A tyrosine on a loop marked one edge of the binding site on the target, a DUF5640 domain-containing protein from Bacillus. Beside it lay strands bearing hydrophobic side chains, bordered by further loops. The binder was a nanobody that initially met this surface mostly through CDR2.

Target sequence: MRFHKLLLASIFTLVLLAGCSSDSSKVVGEWVDQFGVMTFEFKKDGAYTLDSGYGGNEGTYEVDGKNLTLNFNDQTLKFAYNFNGDKLELKGEGDVQPIVLTKVE

Starting nanobody: QVQLVESGGGLVQSGDSLRLSCTASGRSISSWSMGWYRQAPGKRRELVADINLFGFKFYADSVKGRFTISRDNTKDTVYLQMNSLKPEDTAVYYCNARNMETGEDYWGKGTQVTVSS

In silico complex, binder last:
Amino acid sequence: MRFHKLLLASIFTLVLLAGCSSDSSKVVGEWVDQFGVMTFEFKKDGAYTLDSGYGGNEGTYEVDGKNLTLNFNDQTLKFAYNFNGDKLELKGEGDVQPIVLTKVE
Amino acid sequence: QVQLVESGGGLVQSGDSLRLSCTASGRSISSWSMGWYRQAPGKRRELVADINLFGFKFYADSVKGRFTISRDNTKDTVYLQMNSLKPEDTAVYYCNARNMETGEDYWGKGTQVTVSS
Repeated sequence: MRFHKLLLASIFTLVLLAGCSSDSSKVVGEWVDQFGVMTFEFKKDGAYTLDSGYGGNEGTYEVDGKNLTLNFNDQTLKFAYNFNGDKLELKGEGDVQPIVLTKVE
Repeated sequence: QVQLVESGGGLVQSGDSLRLSCTASGRSISSWSMGWYRQAPGKRRELVADINLFGFKFYADSVKGRFTISRDNTKDTVYLQMNSLKPEDTAVYYCNARNMETGEDYWGKGTQVTVSS
């Protein structure tokens, strides 16, 4: 019985250490990039919106401890993410410029 | 100063494809937003496609699924692949480059695309 209780506690601890809900909670809110080109809103239910002034897009997002993934229409964009102080840094694939998001108060 | 030169326009038939190119010279525009606009006779200039400095792409509803914008920052060039062309796509196509920090805005002289039925 003690070994099985330790296994259950370890499984529960492993789920918590995965961190998915914690990082997802930190992403929730409204964010603007370093140039003011794009405004993201990440919602609690896993939806997001993007406004760029040229129009926008909307879809779903996922945060998995390493990547933030946007899904909209027939596209999927994956970014390595990093919280750096109050900023959320997103680095996509290729030679595109990294995104530095600041939360809107 | 920045100069934008479009190429690839022409006369084609309905259902054909064309690829437009726009090359910038004078300054690097790799950190700029770039786009294609078009103006048909008697109509206002309208956005066709935009690709921002982060690589996000936006399209007018009338061209979604048929046109694709892309950029090659090593060549300071933006492309518009136009598939399944229709007579309604007939217009002068203009390239635009915009510096989002300064508000600087440059336009090409345009390239004619004519789609016959």

All structures and binding outcomes here were predictions, with no experimental measurements behind them. A script made each variant by editing the working design, meaning the best one so far. Residues are numbered sequentially along each chain, rather than by an antibody convention, and every edit was to the binder.

## Variant 1: S33R, F56L, M100S

Binder Phe56 lay among the target's hydrophobic strand residues, including Met38, Phe40 and Phe79. Met100 touched target Val37, and Ser33 had no lasting partner. The edits were predicted to diminish binding sharply. No reliable complex emerged, so the loss could not be traced to any one of them.

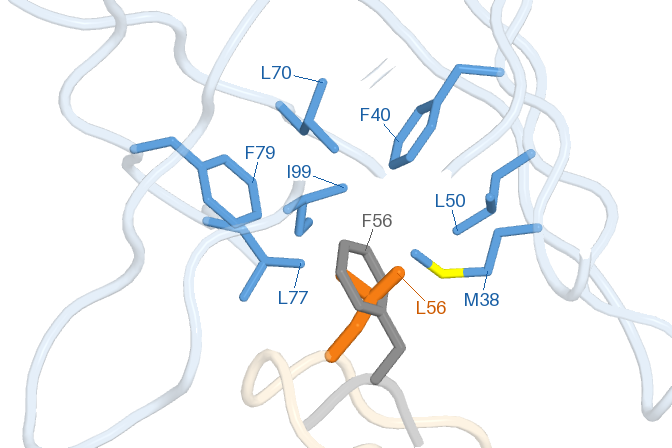
F56L, with the old side chain in gray, the new in orange, and target residues including Met38, Phe40 and Phe79 in blue. These views use one predicted model apiece and draw its polar contacts as dashes; the description keeps to bonds found in a majority of the models.

## Variant 2: F58R, E101T

Binder Phe58 rested on target Leu50, Ser52 and Gly56, and Glu101 on target Phe35. The predicted effect was strongly negative, and the nanobody's placement became uncertain. Putting a charge where a ring had packed may have contributed.

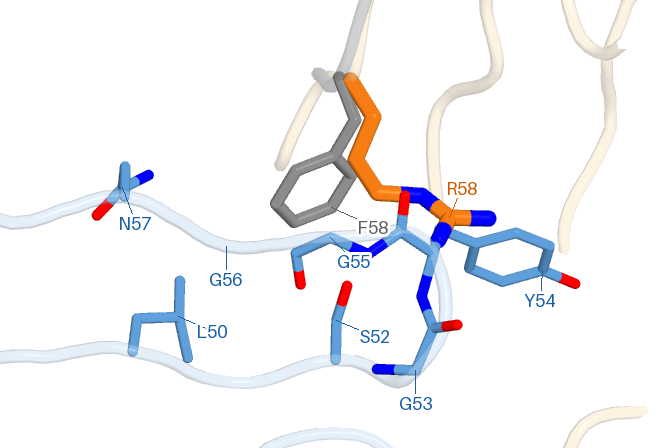
F58R overlaid on the earlier pose, near target Leu50, Ser52 and Gly56.

## Variant 3: D50G, N52G, L53T

In CDR2, Asp50 met target Tyr54, Asn52 grazed target Val37 and Met38, and Leu53 covered target Phe35 and Val37. Trimming all three was predicted to be very damaging. The model found no convincing arrangement, perhaps because the loop lost contact surface while gaining flexibility.

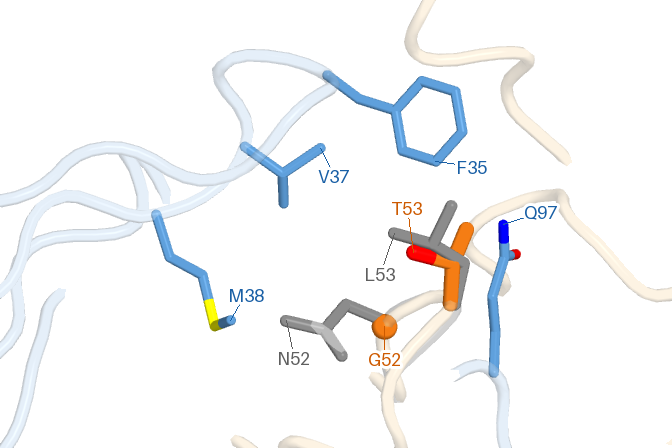
L53T and N52G overlaid on the earlier pose, with target Phe35, Val37, Met38 and Gln97.

## Variant 4: S31Y, F54Y, K57A

Binder Phe54 sat among target Asp33, Gln34, Phe35, Met38 and the stretch from Gln97 to Ile99. Ser31 only brushed target Gln97, and Lys57 had no stable contact. This combination was predicted to boost binding and became the working design.

The binder's new Tyr54 kept most of the ring's packing and added hydrogen bonds to target Asp33 and Gln34. Tyr31 leaned on target Gln97, while Ala57 made only glancing contacts. Elsewhere, binder Asp50 gained a hydrogen bond to target Tyr54, and framework Asn73 to the backbone of target Asp95. A hydroxyl plausibly suited the polar residues around position 54, though the edits shared the credit.

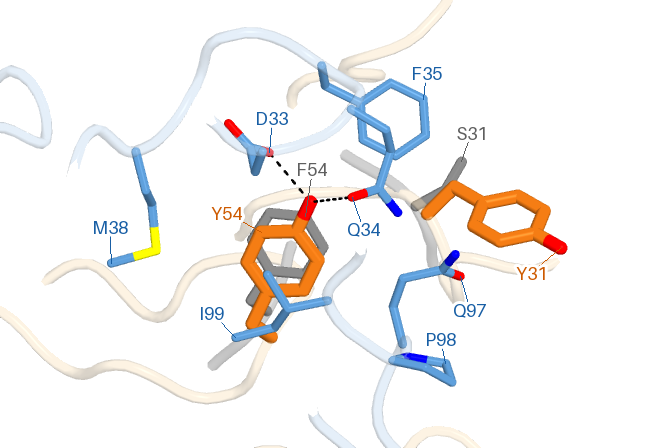
F54Y and S31Y, with target residues including Asp33, Gln34 and Gln97.

## Variant 5: Y54V, G55L, Y59F

Binder Tyr54 was hydrogen-bonded to target Asp33 and Gln34, while Gly55 and Tyr59 skimmed target Val96 and Gln75, respectively. The predicted effect was heavily negative, leaving no dependable pose. Valine offered neither tyrosine's reach nor its hydroxyl, and replacing glycine may have strained the loop.

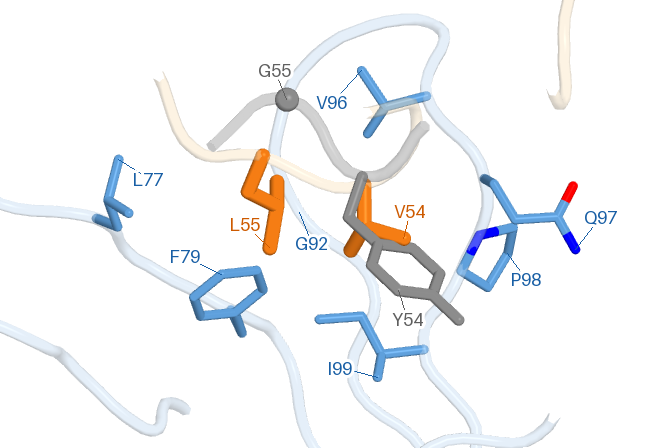
Y54V and G55L overlaid on the earlier pose, near target Val96, Gln97 and Ile99.

## Variant 6: Y31F, F56Y, Y59K

Binder Tyr31 lay against target Gln97, Phe56 occupied the hydrophobic patch on the strands, and Tyr59 just reached target Gln75. These edits were predicted to diminish binding greatly.

Phe31 kept its partner, Lys59 formed a salt bridge with target Asp74, and Tyr56 hydrogen-bonded to target Tyr48. However, Tyr56 no longer touched target Met38, Phe40, Phe79 or Ile99. The new polar contacts may not have repaid that lost packing.

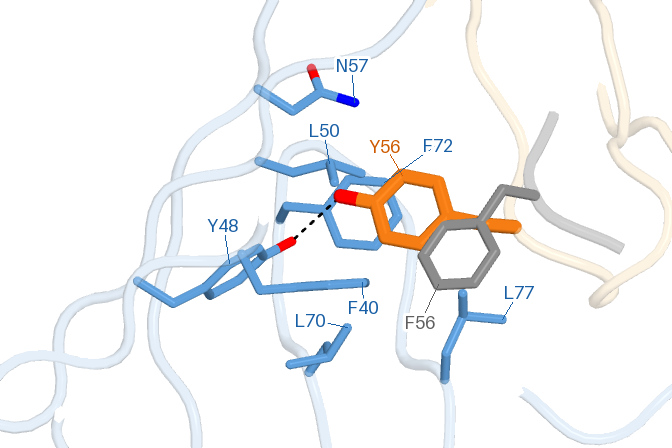
F56Y, with target residues including Tyr48, Leu50 and Leu77.

## Variant 7: S28A, D50M, F56L

Binder Ser28 had no regular partner, Asp50 was hydrogen-bonded to target Tyr54, and Phe56 reached across the hydrophobic patch. The variant was predicted to be advantageous, and all three edits were carried forward.

Met50 lay against the target's tyrosine, Leu56 retained only target Met38 and Phe79, and Ala28 stayed out of contact. Binder Phe58 gained packing against target Leu50, Gly55 and Gly56. Possibly the smaller leucine let this neighbor settle, or methionine suited the tyrosine ring better than a charged group did.

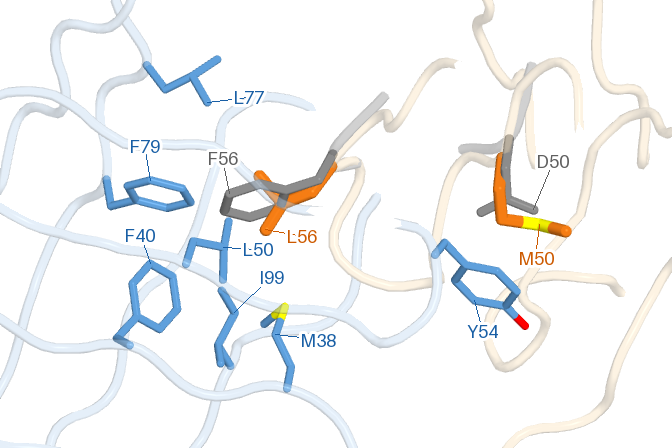
F56L and D50M, with target residues including Met38, Tyr54 and Phe79.

## Variant 8: Y54L, G55I, L56Y

Binder Tyr54 bridged the target segments around Gln34 and Pro98, Gly55 grazed target Val96, and Leu56 touched target Met38 and Phe79. The edits were predicted to be severely damaging. With no trustworthy complex to inspect, lost hydrogen bonds and crowding within CDR2 both remained possible causes.

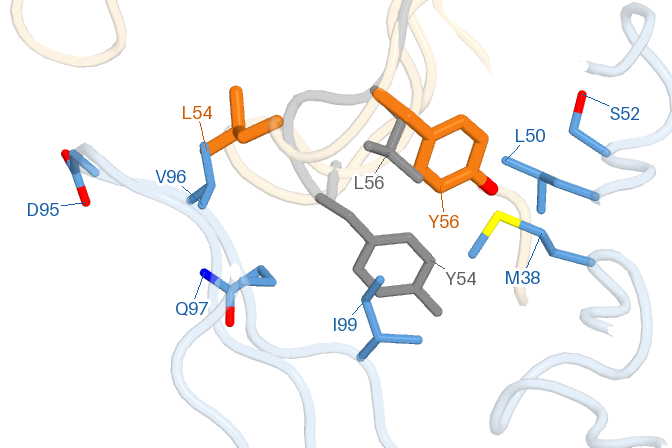
Y54L and L56Y overlaid on the earlier pose, near target Met38, Leu50 and Gln97.

## Variant 9: Y31F, N52T, L53F

Binder Leu53 touched target Phe35 and Gln97 and shared a backbone hydrogen bond with the latter. Tyr31 also met that glutamine, and Asn52 brushed target Met38. The predicted effect was strongly negative.

Phe31 and Thr52 made no lasting contact, Phe53 scarcely reached target Gln97, and binder Asn73 lost its bond to target Asp95. The bulkier residue at 53 may have loosened the fit along that target loop.

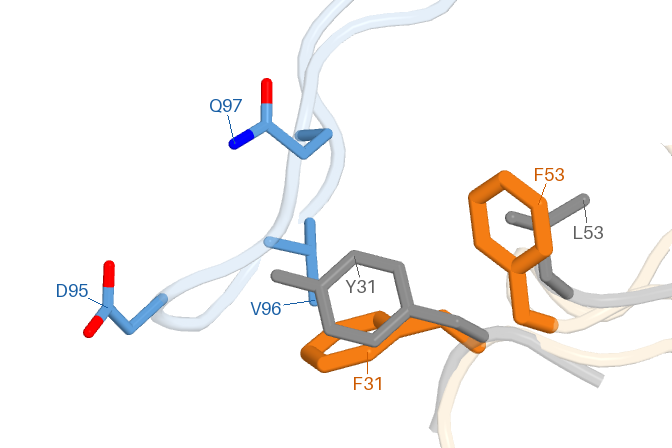
L53F and Y31F beside target Asp95, Val96 and Gln97, with the old binder overlaid on the new pose.

## Variant 10: N99D, E104A

Neither Asn99 nor Glu104, both in the binder's CDR3, consistently touched the target. The pair of edits was predicted to boost binding and joined the working design. Asp99 and Ala104 also stayed off the interface, so the contacts did not explain the gain.

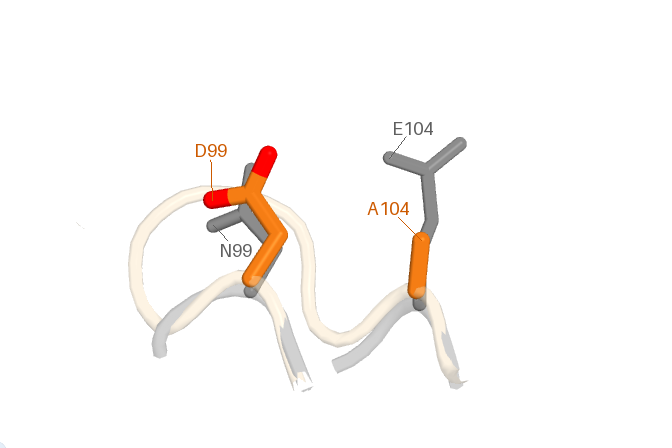
N99D and E104A, with no target residue near enough to draw.

## Variant 11: A57R, M100F

Binder Ala57 had no stable partner, while Met100 lay over target Phe35 and Val37. These edits were predicted to diminish binding substantially. Phe100 kept the same partners and Arg57 merely skimmed target Phe72 and Gln75, leaving no evident cause for so large a drop.

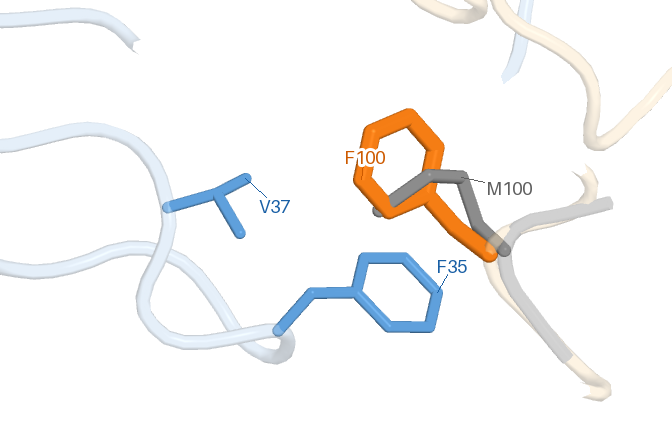
M100F beside target Phe35 and Val37.

## Variant 12: N52M, F58Y

Binder Asn52 lightly touched target Met38, and Phe58 spanned target Leu50, Ser52 and Tyr54 through Gly56. The variant was predicted to be highly damaging.

Met52 reached target Met38 and Tyr54. Tyr58 hydrogen-bonded to target Ser52 but left the leucine and glycines. Binder Tyr31 and Leu53 also lost their hydrogen bonds to target Gln97, suggesting that local gains had disturbed the fit elsewhere.

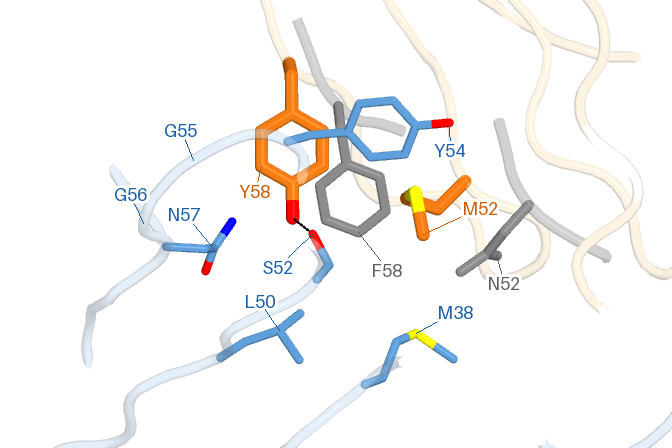
F58Y and N52M, with target residues including Met38, Ser52 and Tyr54.

## Variant 13: Y31G, M50D

Binder Tyr31 both packed against and hydrogen-bonded to target Gln97, while Met50 rested on target Tyr54. The predicted effect was negative. Gly31 lost the glutamine, and although Asp50 still touched the target's tyrosine, binder Phe58 no longer did. Thinner packing at either spot could have been responsible.

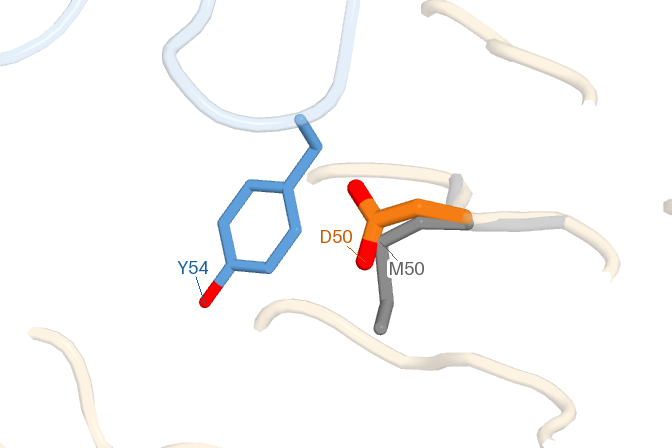
M50D beside target Tyr54.

## Variant 14: N52D, L53R

Binder Asn52 sat at the edge of target Met38, with Leu53 against target Phe35 and Gln97. Making both positions charged was predicted to diminish binding steeply. No reliable pose resulted, perhaps because charged groups are costly to strip of water beside methionine and phenylalanine.

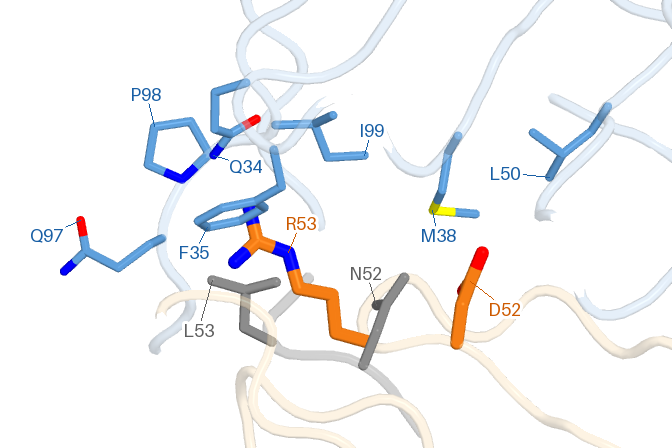
L53R and N52D, with target residues including Phe35, Met38 and Gln97.

## Variant 15: L53Y, G55S, F58Y

Binder Leu53 met target Phe35 and Gln97, Gly55 brushed target Val96, and Phe58 lay along the target's tyrosine loop. The predicted effect was markedly negative.

Tyr53 hydrogen-bonded to target Asp33 and Gln34, while binder Tyr54 lost that aspartate, so the adjacent tyrosines may have competed. Ser55 made only faint contacts. Tyr58 again bonded to target Ser52 while giving up target Leu50 and the glycines.

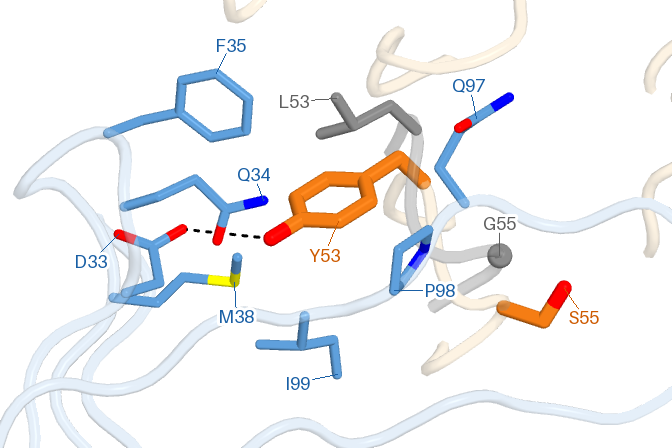
L53Y and G55S, with target residues including Asp33, Gln34 and Phe35.

## Variant 16: S30D, Y31P, S33R

In CDR1, Ser30 grazed target Gln97, Tyr31 hydrogen-bonded to it, and Ser33 touched target Tyr54. The edits were predicted to be very damaging.

Asp30 landed near the likewise negative target Asp95, and Pro31 lost contact. Arg33 hydrogen-bonded to target Tyr54, but binder Leu47 and Phe58 came away from that ring. Repulsion and lost packing probably both played a part.

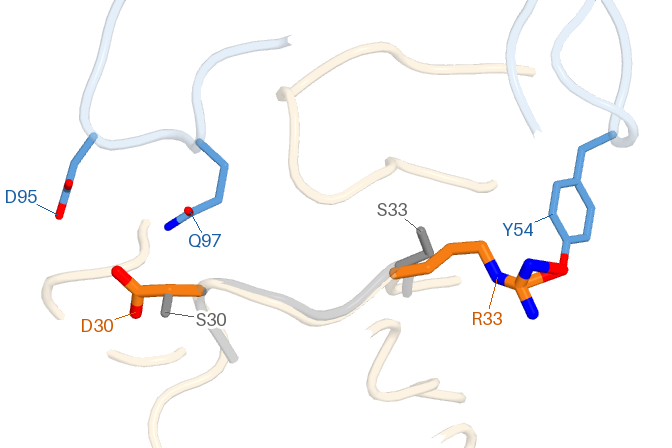
S33R and S30D, with target Tyr54, Asp95 and Gln97.

## Variant 17: L53G, Y54F, F58W

Binder Leu53 held the backbone of target Gln97, binder Tyr54 bonded to target Asp33 and Gln34, and Phe58 covered target Leu50 and the tyrosine loop. This set was predicted to diminish binding greatly.

The nanobody shifted. Gly53 lost contact, Phe54 met only target Phe79 and Ile99, and Trp58 only target Tyr54. Removing a side chain and a hydroxyl while enlarging a nearby ring apparently unseated CDR2.

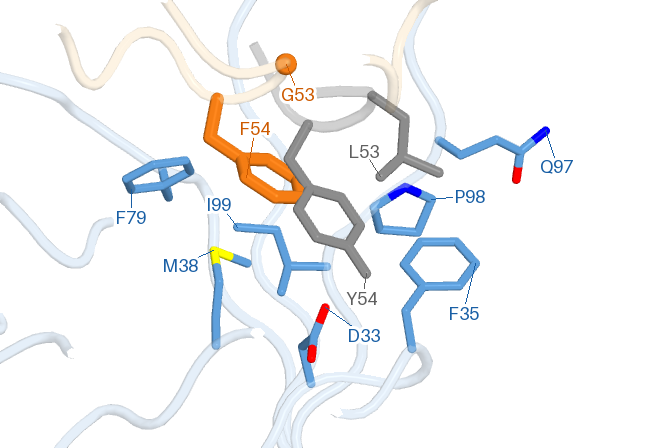
Y54F and L53G, with target residues including Asp33, Phe79 and Ile99.

## Variant 18: Y31G, M50D, L56F

Binder Tyr31 engaged target Gln97, Met50 touched target Tyr54, and Leu56 met target Met38 and Phe79. The predicted effect was strongly negative.

Gly31 hardly reached the glutamine, although Asp50 regained its hydrogen bond and Phe56 its broad hydrophobic contacts. Only L56F separated this variant from the milder loss of variant 13. That suggested leucine fitted better in this background, despite touching less of the target.

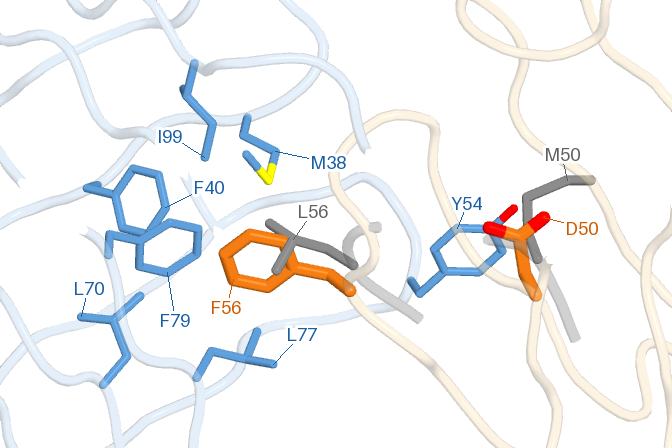
L56F and M50D, with target residues including Met38, Phe40, Tyr54 and Phe79.

## What the predictions favored

The best design was variant 10, carrying S28A, S31Y, D50M, F54Y, F56L, K57A, N99D and E104A. It was predicted to bind far better than the starting nanobody, with a confidently modelled interface.

Final sequence: QVQLVESGGGLVQSGDSLRLSCTASGRAISYWSMGWYRQAPGKRRELVAMINLYGLAFYADSVKGRFTISRDNTKDTVYLQMNSLKPEDTAVYYCNARDMETGADYWGKGTQVTVSS

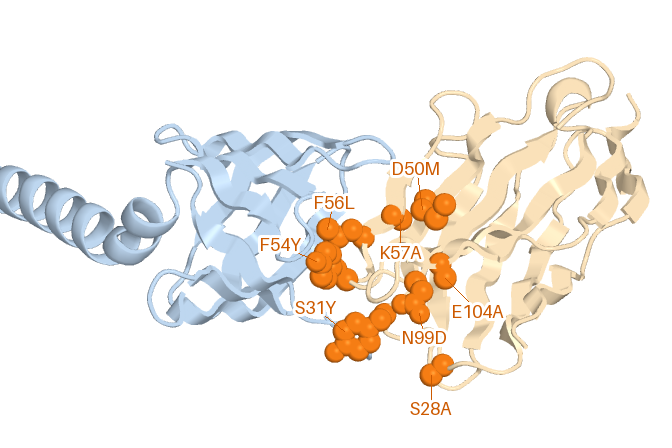
The final complex, with the target in pale blue, the binder in pale orange and side chains that differ from the start as orange spheres.

The predictions favored an interface carried by CDR2. At binder position 54, that meant a tyrosine, with its ring packed between target loops and hydrogen bonds to target Asp33 and Gln34. Leucine at 53 met target Phe35 and the backbone of target Gln97, a residue also held by binder Tyr31. Leucine at 56 was enough for the hydrophobic strands. Around the target's own Tyr54, the preferred setting was largely nonpolar: binder Leu47, Met50 and Phe58, alongside a small Ser33. From CDR3, Met100 covered target Phe35 and Val37.

Most edits came in groups, so the warnings were tentative. The predictions disfavored variants with charged or aromatic residues at binder position 53, aliphatic ones at 54, or replacements for Asn52, Gly55 or Phe58. The same held for arginine at 33, tyrosine at 56 and an acidic side chain near target Asp95. Above all, they favored preserving the fit of the whole CDR2 loop over adding a contact at its neighbors' expense.